Designing a nanobody against a RelE/ParE family toxin

The starting design was a 119-residue nanobody (VHH) that could not be placed reliably on its target, a RelE/ParE family toxin from a type II toxin-antitoxin system. All structures and outcomes described here were computed predictions, untested by experiment.

Target sequence: MTYEVLLSATSVRQLRKLPNKERDRIAKALRKLEEDPFSPRSGADSRALEGTKPEKHSLRVGPYRVIYPVMKKKVKVVEVFRRGRGYK

Starting design: QLQLVESGGGLVQAGGSLRLSCTASGRTYAMGWFRQGPGKEREFVALINWSDGNTYYADSVKGRFTISRDNAKNTLYLQMNSLKSEDTAVYYCAAGVVFSLSLSSYVYWGKGTRVTVSS

The two are predicted to dock like this:
Amino acid sequence: MTYEVLLSATSVRQLRKLPNKERDRIAKALRKLEEDPFSPRSGADSRALEGTKPEKHSLRVGPYRVIYPVMKKKVKVVEVFRRGRGYK
Amino acid sequence: QLQLVESGGGLVQAGGSLRLSCTASGRTYAMGWFRQGPGKEREFVALINWSDGNTYYADSVKGRFTISRDNAKNTLYLQMNSLKSEDTAVYYCAAGVVFSLSLSSYVYWGKGTRVTVSS
Repeated sequence: MTYEVLLSATSVRQLRKLPNKERDRIAKALRKLEEDPFSPRSGADSRALEGTKPEKHSLRVGPYRVIYPVMKKKVKVVEVFRRGRGYK
Repeated sequence: QLQLVESGGGLVQAGGSLRLSCTASGRTYAMGWFRQGPGKEREFVALINWSDGNTYYADSVKGRFTISRDNAKNTLYLQMNSLKSEDTAVYYCAAGVVFSLSLSSYVYWGKGTRVTVSS
């Protein structure tokens, strides 16, 4: 059973601005969400975000975070961003 | 950046056939064809998941259109048979980093090639 990963217009713009290597790392992690968008595992460090309505998840890829709710069989990526400045 | 170049568009009589090509400057995960007819929204036509080779078609083209690929040439094809006037559109090659039937998930787009089907 496969999930469909959808990218918002915002998330497409955010991905296009990244250096190629970082975009490729995020893309590889996003592809793993097609199989399972919930379970944290090697290459797909997914976590549910507390207190969100509807429930959203965070995929961690190095300094980047990918935010997505899951509705039916669809992973709806709404944002891709780098963690705040000052973290090393 | 991945670049996509379409070719093969033209004028064809209803009932005729045409083959579109899309050459990519590198490999991608998902590729396919979308089209935009006069005064219409861009719509899904045919997609292929490059990793497993599975193909998907819009209902309006099933049985008439065939998507295929040549991995050695990084080229995607759309064989269009039994063309109808409603197939008149600009056909766009698109590529994505994930597989989706939604045009919003496609990051790279060609400039398009025009297909006109005359009655």

Residues are numbered sequentially along each chain, not by an antibody scheme. Each mutant was made from the best design so far and compared with it.

1. F99M/S105W changed two residues in CDR3, the binder's third antigen-binding loop. Without a settled starting pose, neither had known partners. Upon these replacements, the complex was predicted to form less readily. A flexible methionine and a large indole ring left the placement uncertain, so no contact explained the decline, and the starting design was kept.

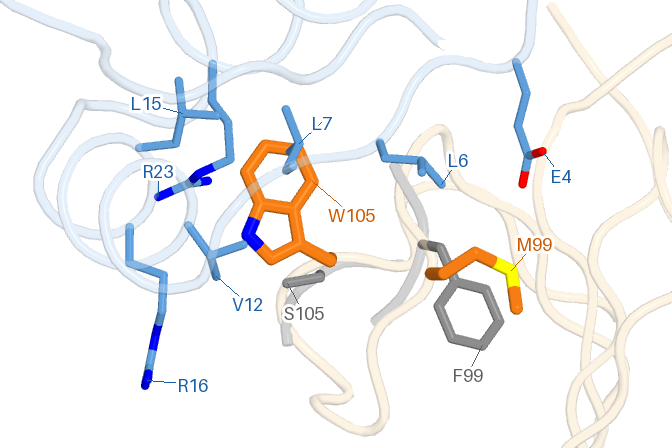
F99M/S105W near target L6, L7, L15 and R16, with the old binder overlaid on the new pose, old side chains in gray, new ones in orange and target residues in blue. Here and below, any dashes link polar atoms that lie close in one sampled model; the description keeps to bonds found in a majority of the models.

2. L101H/S105W paired the same tryptophan with a polar ring in place of a CDR3 leucine, whose partners were also unknown. The prediction for this pair: binding down against the starting design. No dependable pose emerged, and the mutant was dropped. S105W had now featured in two declines, though never alone.

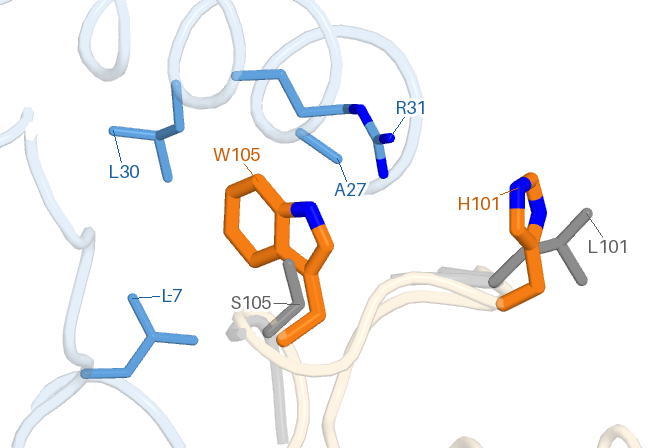
L101H/S105W near target L7, A27, L30 and R31, with the old binder overlaid on the new pose.

3. S100H/S104R enlarged two CDR3 serines that had no assignable contacts. Assuming the binder acquired both, the complex was expected to be less stable, and neither was kept. The pose remained unresolved. Added positive charge may have suited this lysine- and arginine-rich target poorly, but no contact confirmed that.

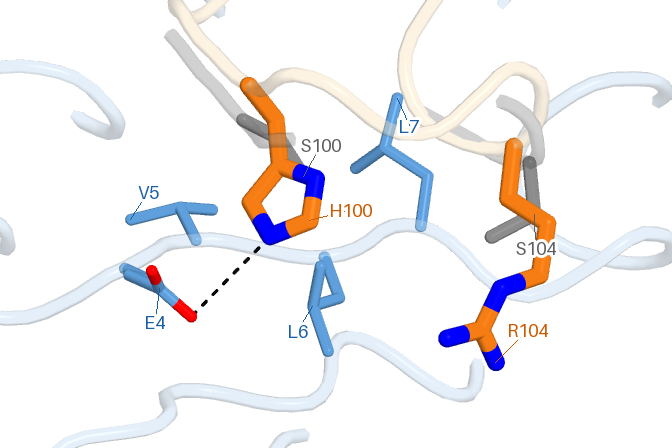
S100H/S104R beside target E4, V5, L6 and L7.

4. F99W/S105G enlarged an aromatic ring and removed a serine side chain in the still unplaced CDR3. Given these replacements, the binder was predicted to bind worse, so they were discarded. Glycine can make a loop costlier to order, although without a trustworthy pose the cause stayed open.

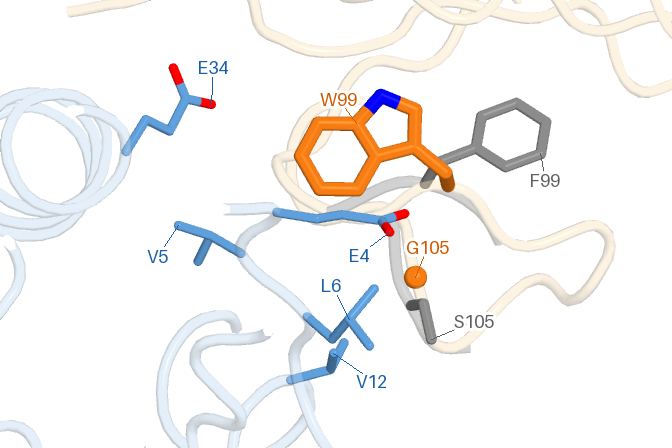
F99W/S105G near target E4, V5, L6 and E34, with the old binder overlaid on the new pose.

5. V98I/S105V added branched hydrocarbon at two CDR3 positions with no established partners. When it was applied, modelled contact with the target weakened. The binder again lacked a clear placement to explain the result, and the starting design stood.

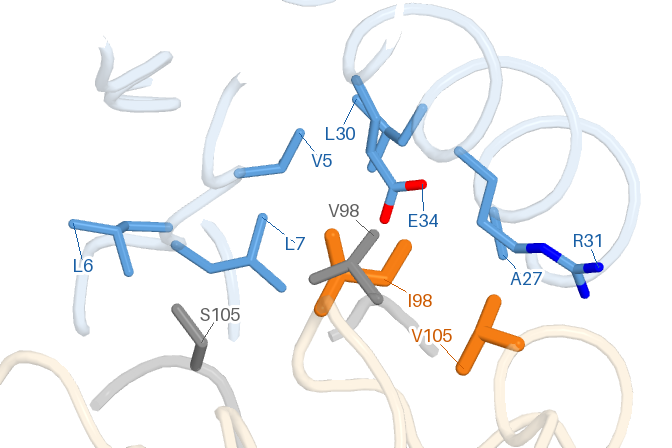
V98I/S105V with target V5, L7, L30 and R31.

6. S100Y/S105I exchanged two CDR3 serines, their contacts still undefined, for an aromatic and an aliphatic residue. This variant was predicted to be a weaker binder than the starting design and was set aside. Its pose was uncertain too. Simply making the loop more hydrophobic did not appear to be enough.

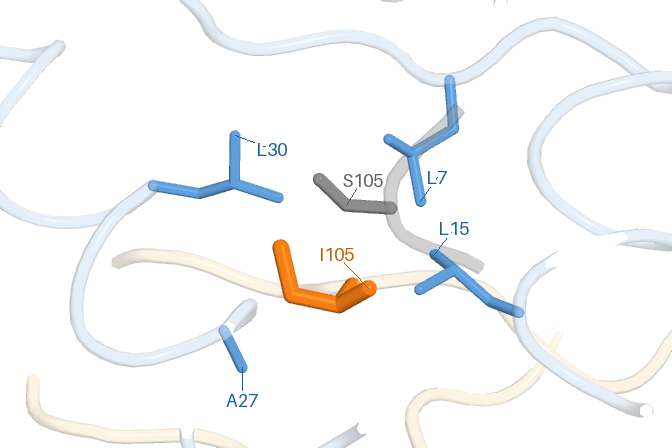
S105I near target L7, L15, A27 and L30, with the old binder overlaid on the new pose.

7. V97F/S104E put an aromatic ring early in CDR3 and an acid farther along, replacing residues without known partners. Upon this change, the complex was predicted to form more readily, and the mutant became the best design so far. A defined pose now appeared. Binder F97 lay against the target's helical residues R23 and A27 and made a backbone hydrogen bond to R31. Binder E104 rested on target L6 and shared a backbone-to-backbone hydrogen bond with L7, both in a strand. Gripping helix and strand together plausibly anchored the loop, and an acid suited a basic target, but neither replacement could be credited alone.

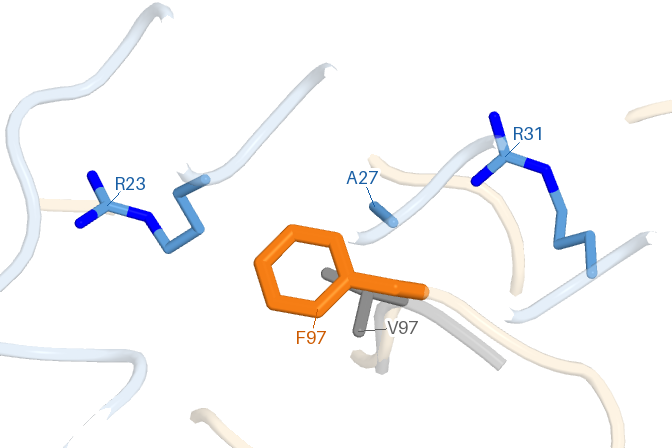
V97F with target R23, A27 and R31.

8. Y29Q/F97Q replaced two aromatics with glutamine. Binder Y29, in CDR1, had leaned on target R31, while F97 had covered R23 and A27 and made a backbone hydrogen bond to R31. The computed result: binding sharply down against the best design so far, which was retained. The pose dissolved into uncertainty. Flat rings fit well along arginine side chains, and flexible amides probably could not supply that surface at one or both sites.

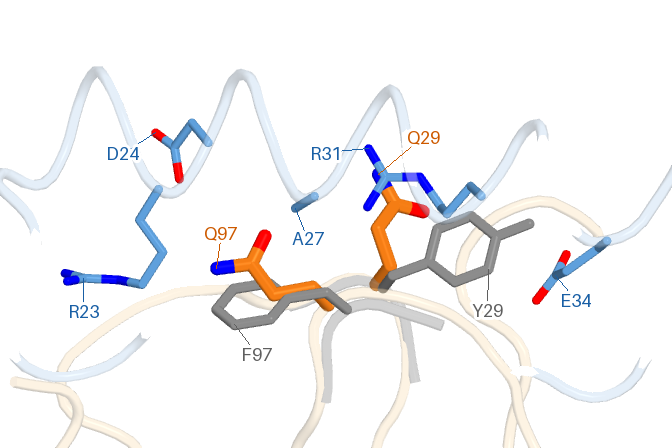
Y29Q/F97Q overlaid on the earlier design's pose, near target R23, A27 and R31.

9. V98F/V107L enlarged two CDR3 valines. Binder V98 had touched target V5, L30 and R31, and V107 had met target R16 through packing and a backbone hydrogen bond. With both replacements, the complex was expected to be far more stable, and they were carried forward alongside V97F/S104E. F98 kept the valine's partners and added target L7, while L107 reached the helical residues V12 and L15 as well as R16. Elsewhere, binder Q1 gained a hydrogen bond to target R16, and binder F99 lost its backbone hydrogen bond to target E34. Fuller coverage of the hydrophobic surface between strand and helices likely outweighed the lost hydrogen bonding, though each replacement's share was unknown.

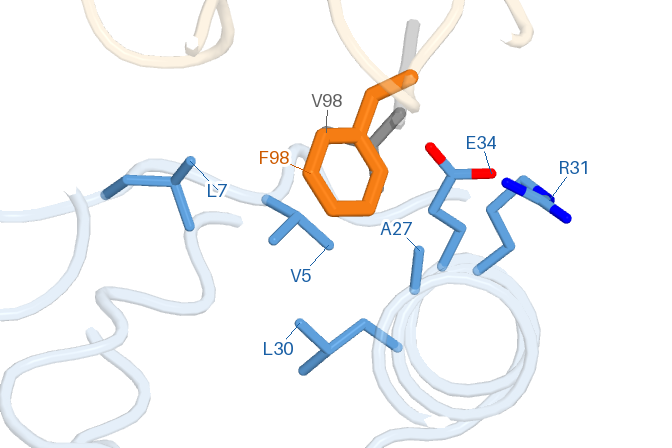
V98F among target V5, L7, L30 and R31.

10. Y29Q/F99K altered CDR1 and CDR3, where binder Y29 had rested on target R31 and F99 had only grazed target E34. Given this pair, the binder was predicted to bind far worse, and it was not kept. No reliable pose remained, so nothing showed the lysine pairing with E34. Loss of the tyrosine's packing was a plausible cause, but F99K may have contributed.

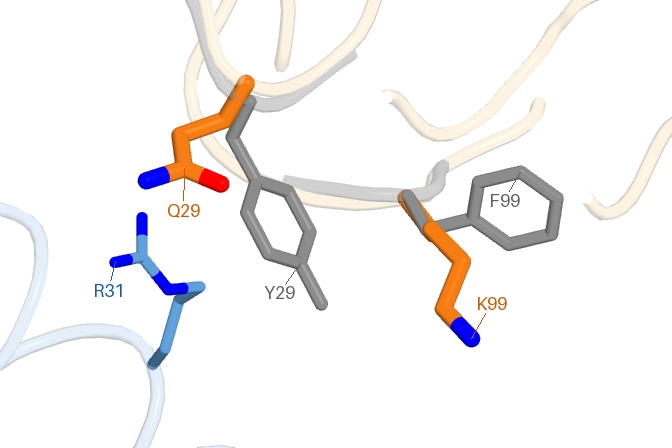
Y29Q/F99K overlaid on the earlier design's pose, with target R31.

11. Y29Q/Y108W changed two binder tyrosines. Y29 had contacted target R31, and Y108, at the end of CDR3, had lain against target R16 and hydrogen-bonded to R23. When both were replaced, modelled contact weakened greatly, and the mutant was rejected. It could no longer be placed with confidence. Tryptophan is bulkier than tyrosine and lacks its hydroxyl, so damage at position 108 may have added to that at 29.

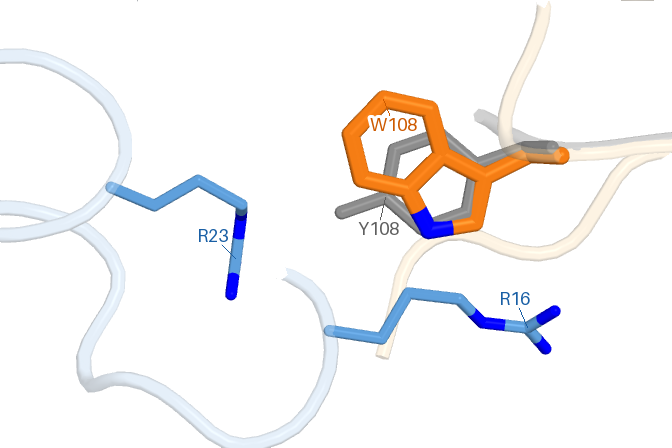
Y108W overlaid on the earlier design's pose, beside target R16 and R23.

12. Y29Q/S51D removed the ring beside target R31 and put an acid in CDR2, where binder S51 had made no lasting contact. This variant was predicted to be a much weaker binder than the best design so far and was dropped. Its placement was unresolved. Since S51 had offered no steady contact to lose, suspicion fell mainly on Y29Q, although the aspartate could have carried its own cost.

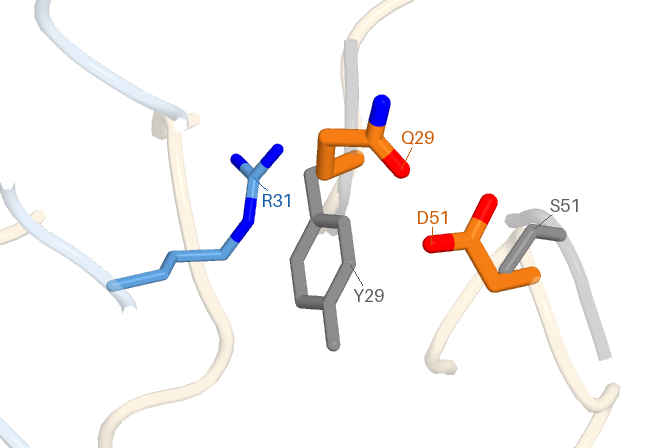
Y29Q/S51D overlaid on the earlier design's pose, with target R31.

13. Y29V/F99Y put a small hydrophobic residue in place of the tyrosine on target R31 and added a hydroxyl to the ring that had brushed target E34. Upon these replacements, the complex was predicted to form far less readily, and neither was retained. Here a pose survived. Binder V29 scarcely reached R31, and Y99 still only skimmed E34. The hydrogen bonds from binder Q1 to target R16 and from the F97 backbone to target R31 disappeared. Valine was probably too short, suggesting that position 29 needed reach and surface beyond mere hydrophobicity.

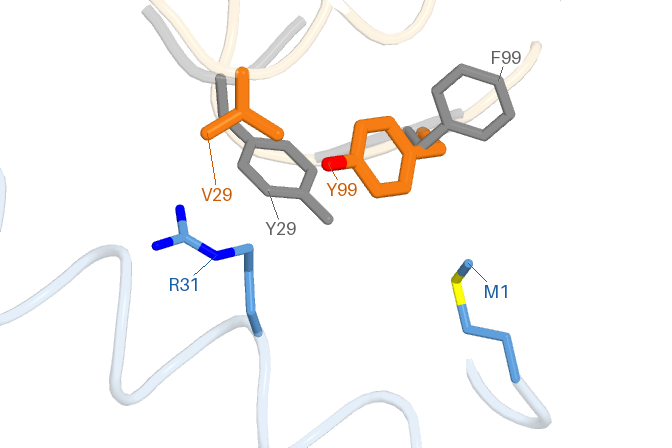
Y29V/F99Y with target M1 and R31.

14. R27N/Y29Q changed CDR1 alone, where binder R27 had no persistent partner and Y29 had sat against target R31. The prediction: binding steeply down against the best design so far, which stayed in place. No dependable pose was found. Y29Q had now accompanied a large decline whatever its companion, which strongly suggested a need for the tyrosine, although it was never replaced alone.

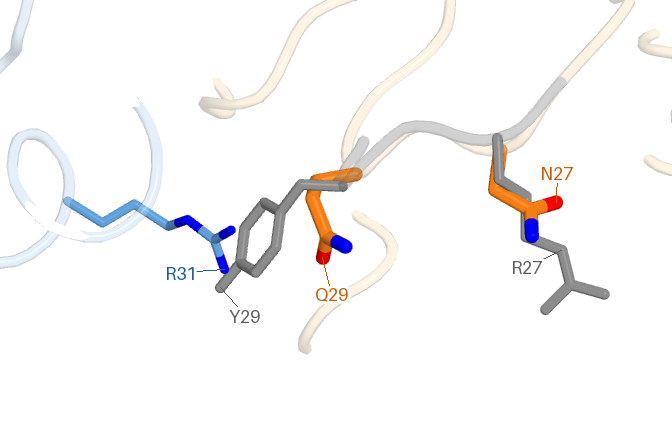
R27N/Y29Q with target R31.

15. F99K/Y108W changed two CDR3 aromatics. Binder F99 had lightly touched target E34, while Y108 had pressed against target R16 and hydrogen-bonded to R23. Assuming both replacements, the complex was expected to be far less stable, so they were discarded. K99 found no steady partner, and W108 lay against target A27 instead of the two arginines. Binder Q1 also lost its packing and hydrogen bond with target R16. The larger ring may have disturbed this end of the interface, though losing F99 could also have reshaped the loop.

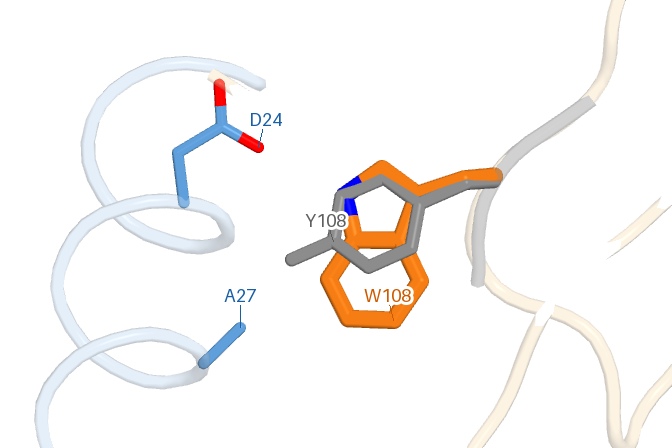
Y108W near target D24 and A27, with the old binder overlaid on the new pose.

16. S105N/Y108Q introduced two amides into CDR3. Binder S105 had hydrogen-bonded to the backbone of target V5, and Y108 had spanned target R16 and R23. When these replacements were applied, contact was predicted to weaken markedly, and they were not carried forward. The pose became uncertain. Asparagine may have been too large beside the strand, while glutamine offered no ring to lay against R16.

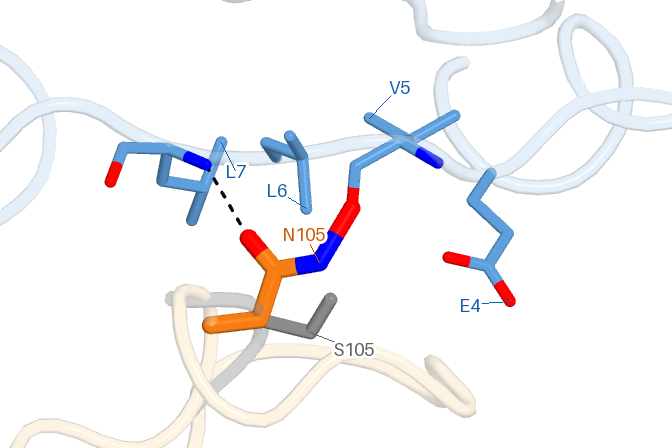
S105N beside target E4, V5, L6 and L7.

17. L107W/Y108L changed neighbouring CDR3 residues. Binder L107 had nestled against target V12, L15 and R16, and Y108 had engaged R16 and R23. This variant was predicted to be a far weaker binder than the best design so far and was set aside. With no reliable pose, the reasons could only be inferred: tryptophan may have overfilled the leucine's site, and a leucine side chain at 108 could not hydrogen-bond to R23.

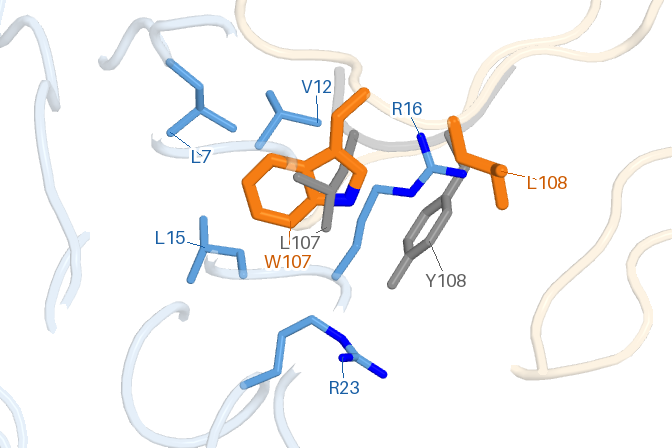
L107W/Y108L overlaid on the earlier design's pose, near target V12, L15, R16 and R23.

The best design overall was mutant 9, carrying V97F/V98F/S104E/V107L. It was predicted to bind far better than the start, and its interface was modelled with moderate confidence.

Final design: QLQLVESGGGLVQAGGSLRLSCTASGRTYAMGWFRQGPGKEREFVALINWSDGNTYYADSVKGRFTISRDNAKNTLYLQMNSLKSEDTAVYYCAAGFFFSLSLESYLYWGKGTRVTVSS

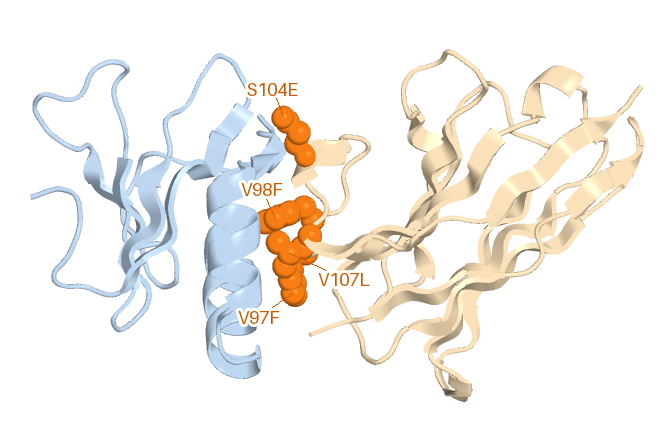
The whole final complex, with the target in pale blue, the binder in pale orange and the side chains that differ from the start as orange spheres.

For this target, the predictions favored a CDR3 that covered the hydrophobic surface between strand and helices. That meant an aromatic ring at binder position 97 against target R23 and A27, another at 98 against V5, L7, L30 and R31, and a leucine at 107 against V12, L15 and R16. Along the strand they favored polar residues. Binder S100 hydrogen-bonded to target E4, and S105 to the backbone of V5, while binder E104 touched target L6, paired backbones with L7 and formed a salt bridge with K76. Around this core, binder Y29 met target R31, Y108 met R16 and R23, and Q1 met R16.

The predictions disfavored mutants that stripped the ring from binder position 29 or 97, exchanged Y108 even for tryptophan, put tryptophan at 107 or arginine at 104, or replaced S100 or S105. Every mutant that altered F99 also fared worse, despite its marginal contact in the final design. Because all replacements came in pairs, these preferences were inferred from combinations, with the most consistent support for keeping the tyrosines at 29 and 108 and the small serine at 105.